User: The target is a DUF386 domain-containing protein from Chitinophagaceae.

Target sequence: MVTGHLQDIMRYAGLGDRLAQAMEYLQQTDFTAMTPGKYDVDGDNIFAIVNEFTTKPYDACEPETHRKYIDIQFMVSGKERFGWAPLLEQKPLMPYSDEQDLLLYQPENLNFLNLSAGMFIIFYPTDIHMPEICVNEPELVKKVVMKIQASAG

Starting binder: GSGRKKKVILSLRPRDGKHADYPNPPVIRIKLELDDDEIAELREIAEAINENPDSPVWAYVRILKN

The predicted pose of the binder on its target:
Amino acid sequence: MVTGHLQDIMRYAGLGDRLAQAMEYLQQTDFTAMTPGKYDVDGDNIFAIVNEFTTKPYDACEPETHRKYIDIQFMVSGKERFGWAPLLEQKPLMPYSDEQDLLLYQPENLNFLNLSAGMFIIFYPTDIHMPEICVNEPELVKKVVMKIQASAG
Amino acid sequence: GSGRKKKVILSLRPRDGKHADYPNPPVIRIKLELDDDEIAELREIAEAINENPDSPVWAYVRILKN
Repeated sequence: MVTGHLQDIMRYAGLGDRLAQAMEYLQQTDFTAMTPGKYDVDGDNIFAIVNEFTTKPYDACEPETHRKYIDIQFMVSGKERFGWAPLLEQKPLMPYSDEQDLLLYQPENLNFLNLSAGMFIIFYPTDIHMPEICVNEPELVKKVVMKIQASAG
Repeated sequence: GSGRKKKVILSLRPRDGKHADYPNPPVIRIKLELDDDEIAELREIAEAINENPDSPVWAYVRILKN
């Protein structure tokens, strides 16, 4: 897991060529006027999801992992609280959803951090993350989720 | 088992991504207060739902803090 401000994101470009490409896309793109949806960057290797949602109470949020994709999540506007823990021996709450690239977990021993506009966070398949938590009261968030294929195959 | 009740959420998540807003699926969440025996039984039902390929939902049980 890596977090910081978008102006510093290229410090992490050495983590991989596809990650570097996604980081450049985030720096060069104005998401303010983009509507919610899926945007192609490099086919199934790299795509962006522009999302608008209202943050939720802790009890309505779920810890998750992905197997196929690395996330770079970027806050366009609003505030979001994230839970995080390394994936070790935690048991999933349901079978892996191949269609959704999704596993869900019981929230146990999480570390929490707050992101605001201009901040990013990187989650690998081995990073349990609990997104969409309100910082104080539920509020509207605009967020970009970059999906970067975790394996060349 | 334990006579102590715990706060629990039963969640029903759509399996078909075509009918769910990605990344905002319409998950139904039901808050319950259950003892350990009731939680175990509910998890068995959830597993049976998940094992059925025709089920329209994933079902799972989350225990909340005390």

Advisor: All structures and binding outcomes here are computed predictions, not measurements.

User: If the binder were built with proline 14 to histidine, valine 27 to arginine and arginine 29 to tyrosine, would it beat the starting design?

Advisor: Probably not; it is predicted to fall short. The binder's His14 keeps a backbone hydrogen bond to target Gln100, and Arg27 gains a salt bridge to target Glu62 and a hydrogen bond to the Ala60 backbone. Tyr29, however, gives up arginine's salt bridge to target Glu62. Relocating the charge may not compensate, though no substitution is tested alone.

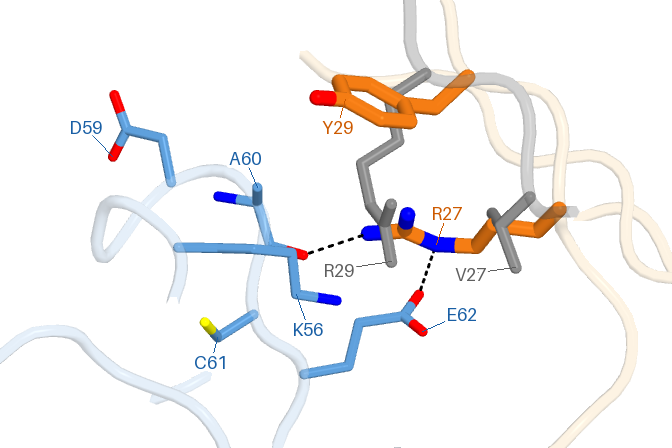
Valine 27 to arginine and arginine 29 to tyrosine near target Ala60 and Glu62, with old side chains gray, new ones orange and target residues blue. Throughout, dashed lines are the polar contacts of just the one model drawn; the text goes by what most predictions agree on, which may be fewer bonds.

User: True or false: tyrosine 60 to leucine, arginine 62 to lysine and leucine 64 to methionine would cost some binding.

Advisor: False; predicted binding is retained, and the start remains the running best. Leu60 loses contact with target Glu62 but still covers the target's hydrophobic Leu93, Met94 and Leu104. Lys62 adds a salt bridge to that glutamate, and Met64 reaches target Tyr58 and Pro107, so gains and losses may balance.

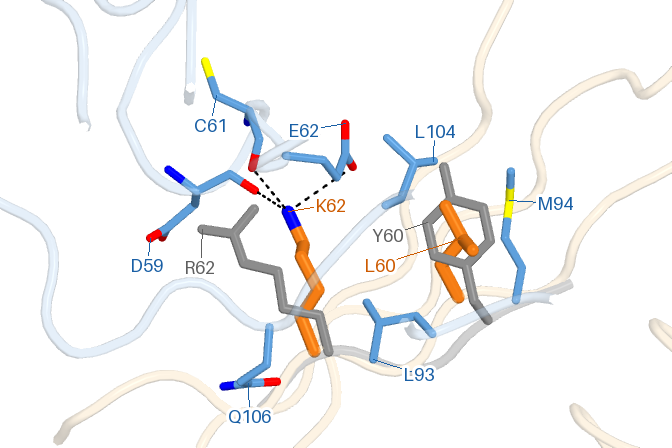
Arginine 62 to lysine and tyrosine 60 to leucine, with target Glu62, Leu93, Met94 and Leu104.

User: Rate aspartate 16 to lysine, arginine 29 to valine and tyrosine 60 to asparagine: helps, hurts, or neutral?

Advisor: Hurts, by prediction. Lys16 removes a likely repulsion from target Glu99, but Val29 cannot pair with target Glu62. The small, polar Asn60 still hydrogen-bonds to that glutamate while letting go of target Met94 and Leu104. The binder's Ile63 also loses its backbone bond to target Gln106. These losses plausibly outweigh the relief.

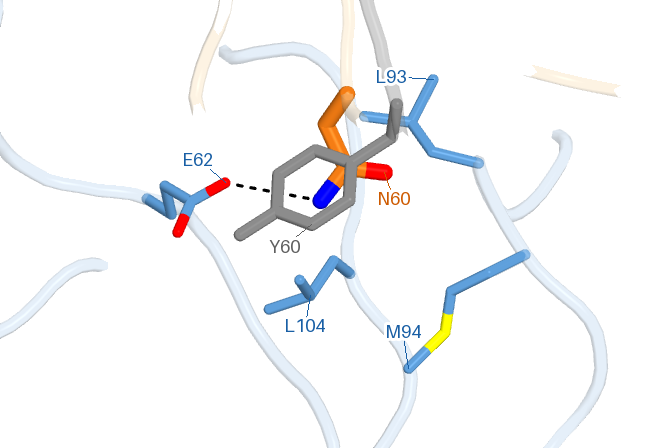
Tyrosine 60 to asparagine, with target Glu62, Leu93, Met94 and Leu104.

User: Would a variant with only isoleucine 63 to leucine beat the running best?

Advisor: Probably not; they are predicted to be even. Either residue hydrogen-bonds to target Gln106 through the backbone of the binder's third strand, which requires no particular side chain.

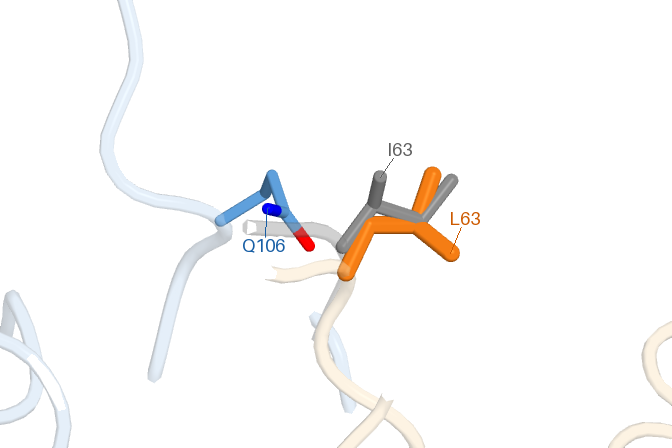
Isoleucine 63 to leucine beside target Gln106.

User: True or false: arginine 29 to histidine, arginine 62 to valine and leucine 64 to tyrosine would weaken binding.

Advisor: True, and the predicted loss is large. The variant cannot be placed reliably, so its contacts are unknown. The binder's Arg62 hydrogen-bonds to the target backbone at Tyr58, Asp59 and Cys61, which a valine side chain cannot do. That may contribute, along with removing Arg29's salt bridge to the target.

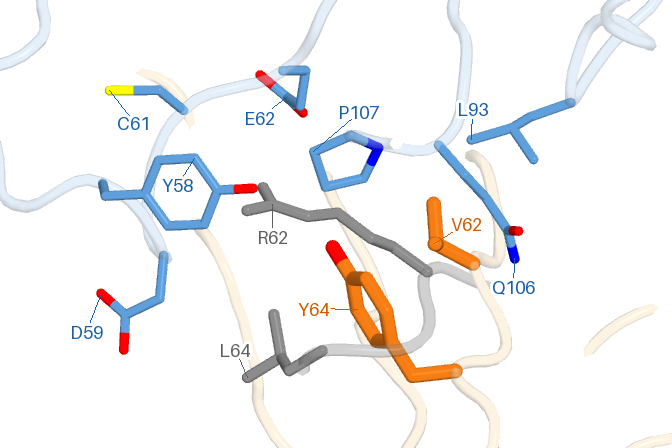
Arginine 62 to valine and leucine 64 to tyrosine, with target Tyr58, Asp59 and Cys61.

User: Does combining serine 11 to histidine, arginine 29 to methionine and tyrosine 60 to tryptophan help, hurt, or do neither?

Advisor: It hurts predicted binding badly, and no trustworthy arrangement emerges. All three original residues, one on each binder strand, make polar contacts with target Glu62. Removing a positive charge while adding larger rings may disrupt that cluster.

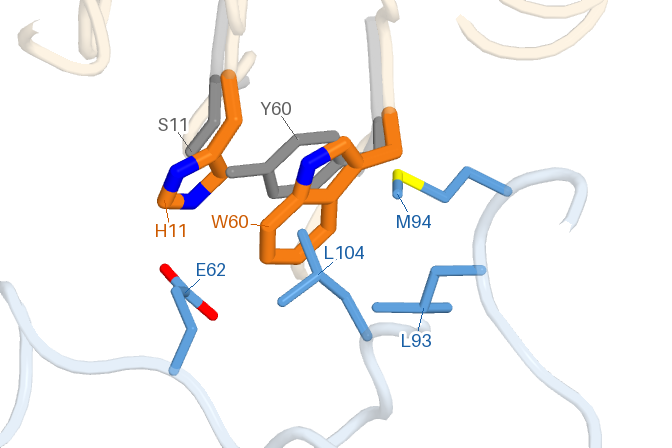
Tyrosine 60 to tryptophan and serine 11 to histidine, with target Glu62, Leu93 and Met94.

User: Assuming a variant with arginine 13 to phenylalanine, asparagine 24 to leucine and tryptophan 58 to glutamine were built, would it beat the running best?

Advisor: Probably not; it is expected to fall far short, with its position on the target uncertain. It gives up Arg13's salt bridge to target Glu62, Asn24's hydrogen bond to target Asn51, and Trp58's broad ring against target Met94, Pro95 and Ser97. Any of these could matter.

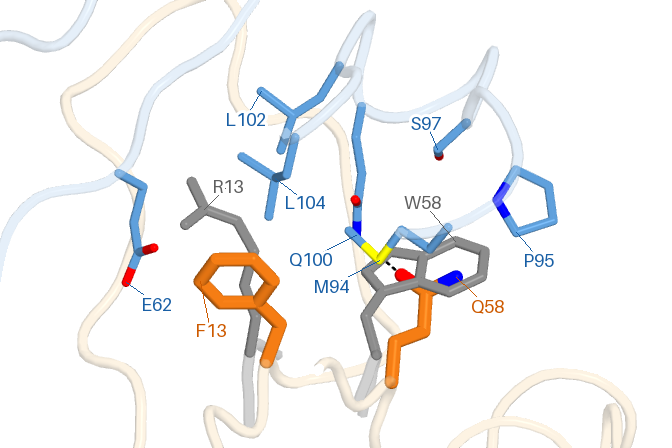
Arginine 13 to phenylalanine and tryptophan 58 to glutamine, with target Glu62, Met94 and Pro95.

User: True or false: tyrosine 22 to aspartate, proline 23 to glycine and arginine 62 to lysine would cost binding.

Advisor: False; modelled binding holds level. In the binder's loop, neither residue at position 22 has a steady partner, and Gly23 only grazes target Asn51, where proline rests. Lys62 trades a hydrogen bond to target Tyr58 for a salt bridge to target Glu62, while binder Tyr60 loses its hydrogen bond to that glutamate.

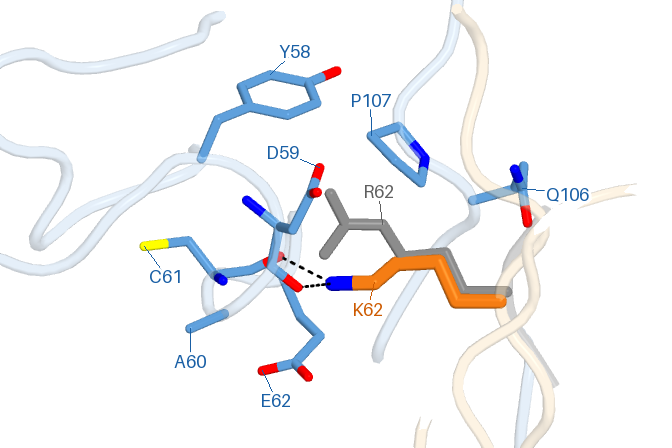
Arginine 62 to lysine, with target Tyr58, Asp59, Cys61 and Glu62.

User: Rate isoleucine 63 to glutamine: helps, hurts, or neutral?

Advisor: Neutral, in the prediction. The backbone hydrogen bond to target Gln106 survives, which probably explains why a polar side chain is tolerated.

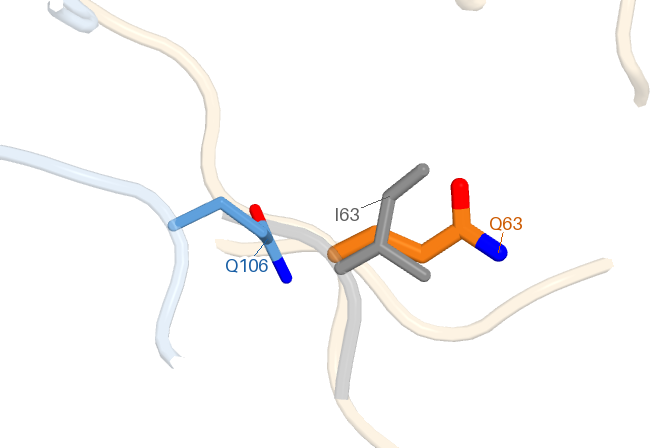
Isoleucine 63 to glutamine beside target Gln106.

User: Would tyrosine 60 to histidine alone outdo the running best?

Advisor: Probably not; predicted binding falls sharply. His60 keeps the hydrogen bond to target Glu62 but no longer packs against that residue or Met94, and binder Arg62 stops packing against target Asp59. As with asparagine, the hydrogen bond seems a poor substitute for hydrophobic coverage.

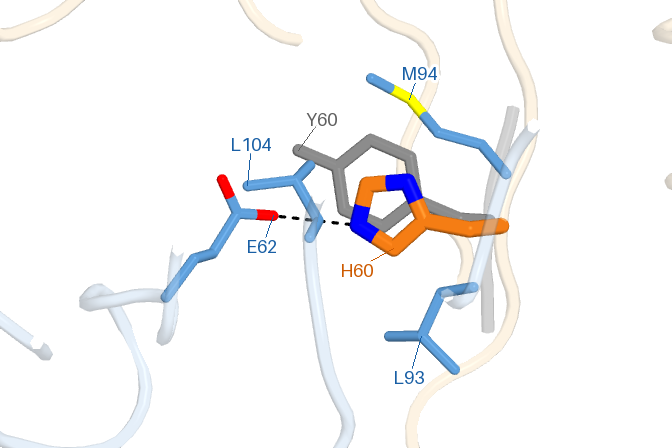
Tyrosine 60 to histidine, with target Glu62, Leu93, Met94 and Leu104.

User: True or false: glycine 17 to alanine, histidine 19 to isoleucine and arginine 62 to lysine would cost binding.

Advisor: False; it gains predicted binding and becomes the running best, carrying all three forward. Where His19 has no steady contact, Ile19 nestles against target Phe47, Tyr69, Gln100, Asp101 and Lys147. Ala17 exchanges a backbone bond to target Glu99 for packing against Gln100, and Lys62 again pairs with target Glu62. Since the earlier lysine variants only tie, the loop's new hydrophobic contact is a likely contributor, though it is not isolated.

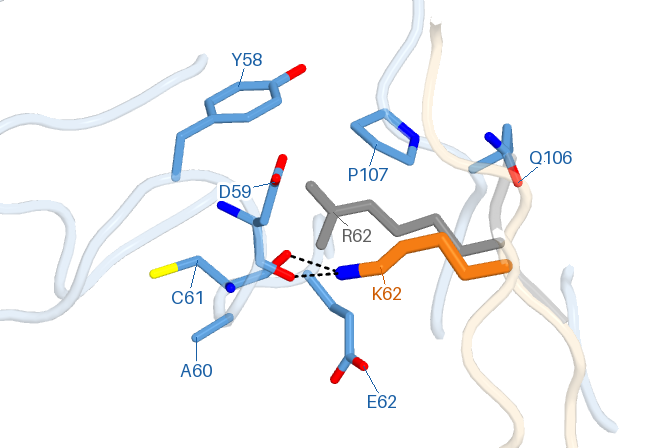
Arginine 62 to lysine, with target Asp59, Cys61, Glu62 and Pro107.

User: How do arginine 29 to tyrosine, asparagine 50 to methionine and tyrosine 60 to leucine rate together?

Advisor: They hurt severely in the prediction, leaving no dependable structure of the complex. Leu60 is tolerated in an earlier combination, so suspicion falls on losing Arg29's salt bridge to target Glu62, or on changing the helix residue that rests against target Pro95. The effects cannot be separated.

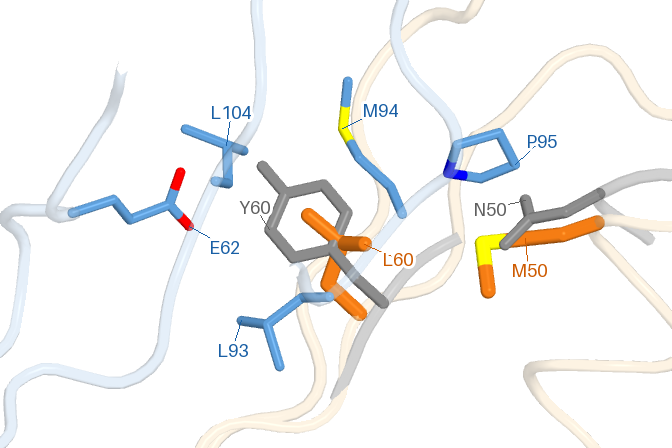
Tyrosine 60 to leucine and asparagine 50 to methionine, with target Leu93, Met94 and Pro95.

User: If isoleucine 63 to leucine were made in the current running best, would it come out ahead?

Advisor: Most likely, yes; predicted binding improves, and this becomes the running best. Leu63 keeps the backbone bond to target Gln106 and now also packs against it. The same substitution is neutral in the starting design, so its value seems to depend on context, perhaps the binder's neighbouring Lys62.

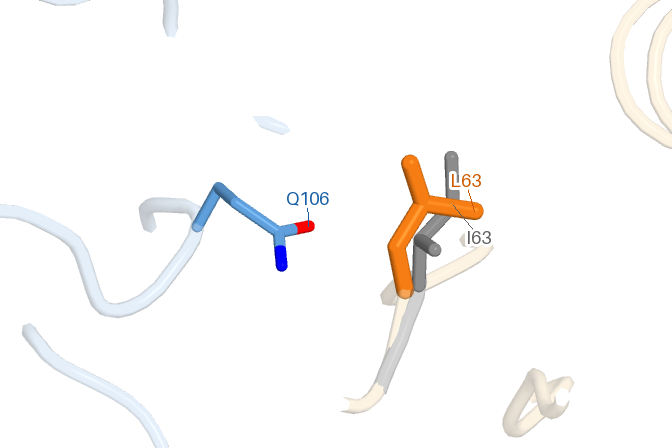
Isoleucine 63 to leucine next to target Gln106.

User: True or false: lysine 18 to glycine, alanine 20 to serine and aspartate 21 to serine would sacrifice binding.

Advisor: False; computed binding is about the same, and the running best stands. Binder position 18 only brushes target Glu99 and Gln100 either way, and position 21 has no steady partner. Ser20 keeps contact with target Lys38 and adds Ile49, without evident benefit.

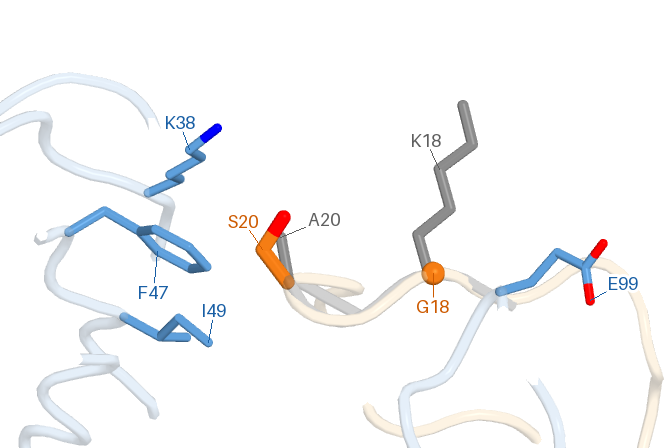
Alanine 20 to serine and lysine 18 to glycine, with target Lys38, Ile49 and Glu99.

User: Rate isoleucine 9 to serine, proline 23 to glycine and leucine 63 to valine: helps, hurts, or neutral?

Advisor: Hurts, as modelled. The smaller Ser9 and Val63 lose packing against target Asp59 and Gln106 respectively, while binder position 23 has no steady contact either way. Elsewhere, Pro14 loses its backbone bond to target Gln100, and a salt bridge to target Glu62 shifts from binder Lys62 to Arg13. Trimming the strands' side chains may loosen the fit.

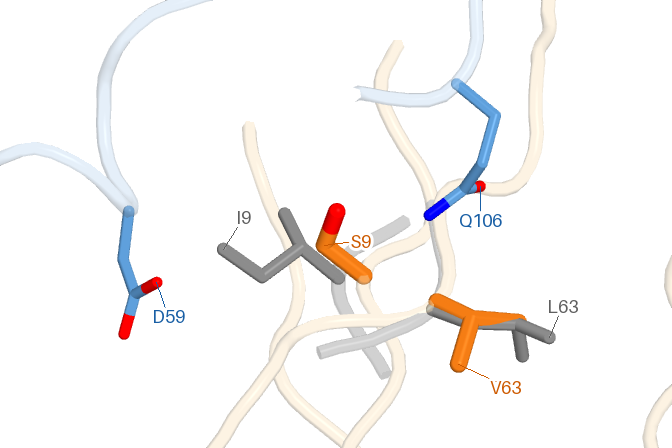
Leucine 63 to valine and isoleucine 9 to serine, with target Asp59 and Gln106.

User: Would a variant with isoleucine 19 to leucine, alanine 20 to valine and arginine 29 to lysine beat the running best?

Advisor: Probably not; a tie is expected. Leu19 stays against target Phe47, Tyr69 and Gln100, losing Asp101 and Lys147 but gaining a backbone bond with Glu99. Val20 also reaches target Phe47, and Lys29 preserves the salt bridge to target Glu62. Similar chemistry appears to do similar work.

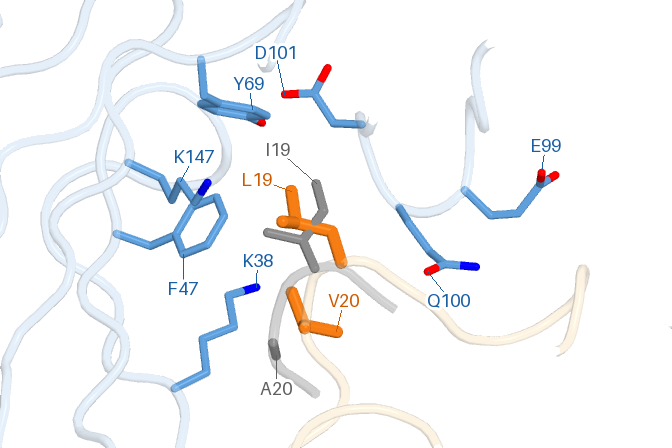
Isoleucine 19 to leucine and alanine 20 to valine, with target Lys38, Phe47 and Tyr69.

User: Which design is best overall?

Advisor: The one with glycine 17 to alanine, histidine 19 to isoleucine, arginine 62 to lysine and isoleucine 63 to leucine, predicted to bind far better than the start.

Final binder: GSGRKKKVILSLRPRDAKIADYPNPPVIRIKLELDDDEIAELREIAEAINENPDSPVWAYVKLLKN

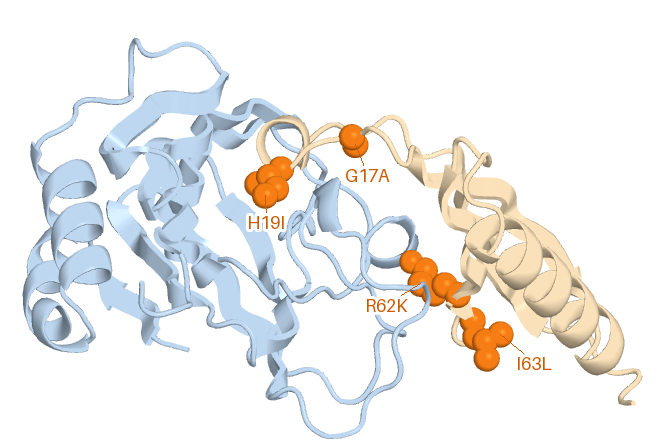
The whole final complex, with the target pale blue, the binder pale orange and side chains that differ from the start as orange spheres.

User: What does this target want from a binder?

Advisor: The predictions favor positive side chains at binder positions 29 and 62, near target Glu62 and able to hydrogen-bond to the adjacent backbone. They favor hydrophobic coverage of target Leu93, Met94, Pro95 and Leu104, supplied by binder Trp58 and Tyr60. Isoleucine or leucine at binder position 19 suits target Phe47 and Tyr69, and in the final context binder Leu63 adds packing to its backbone bond with target Gln106.

They argue most directly against histidine at binder position 60. With less certainty, because the substitutions come in groups, they also disfavor asparagine or tryptophan there, removing the binder's charges at 13, 29 or 62, and shrinking its Ile9, Trp58 or Leu63.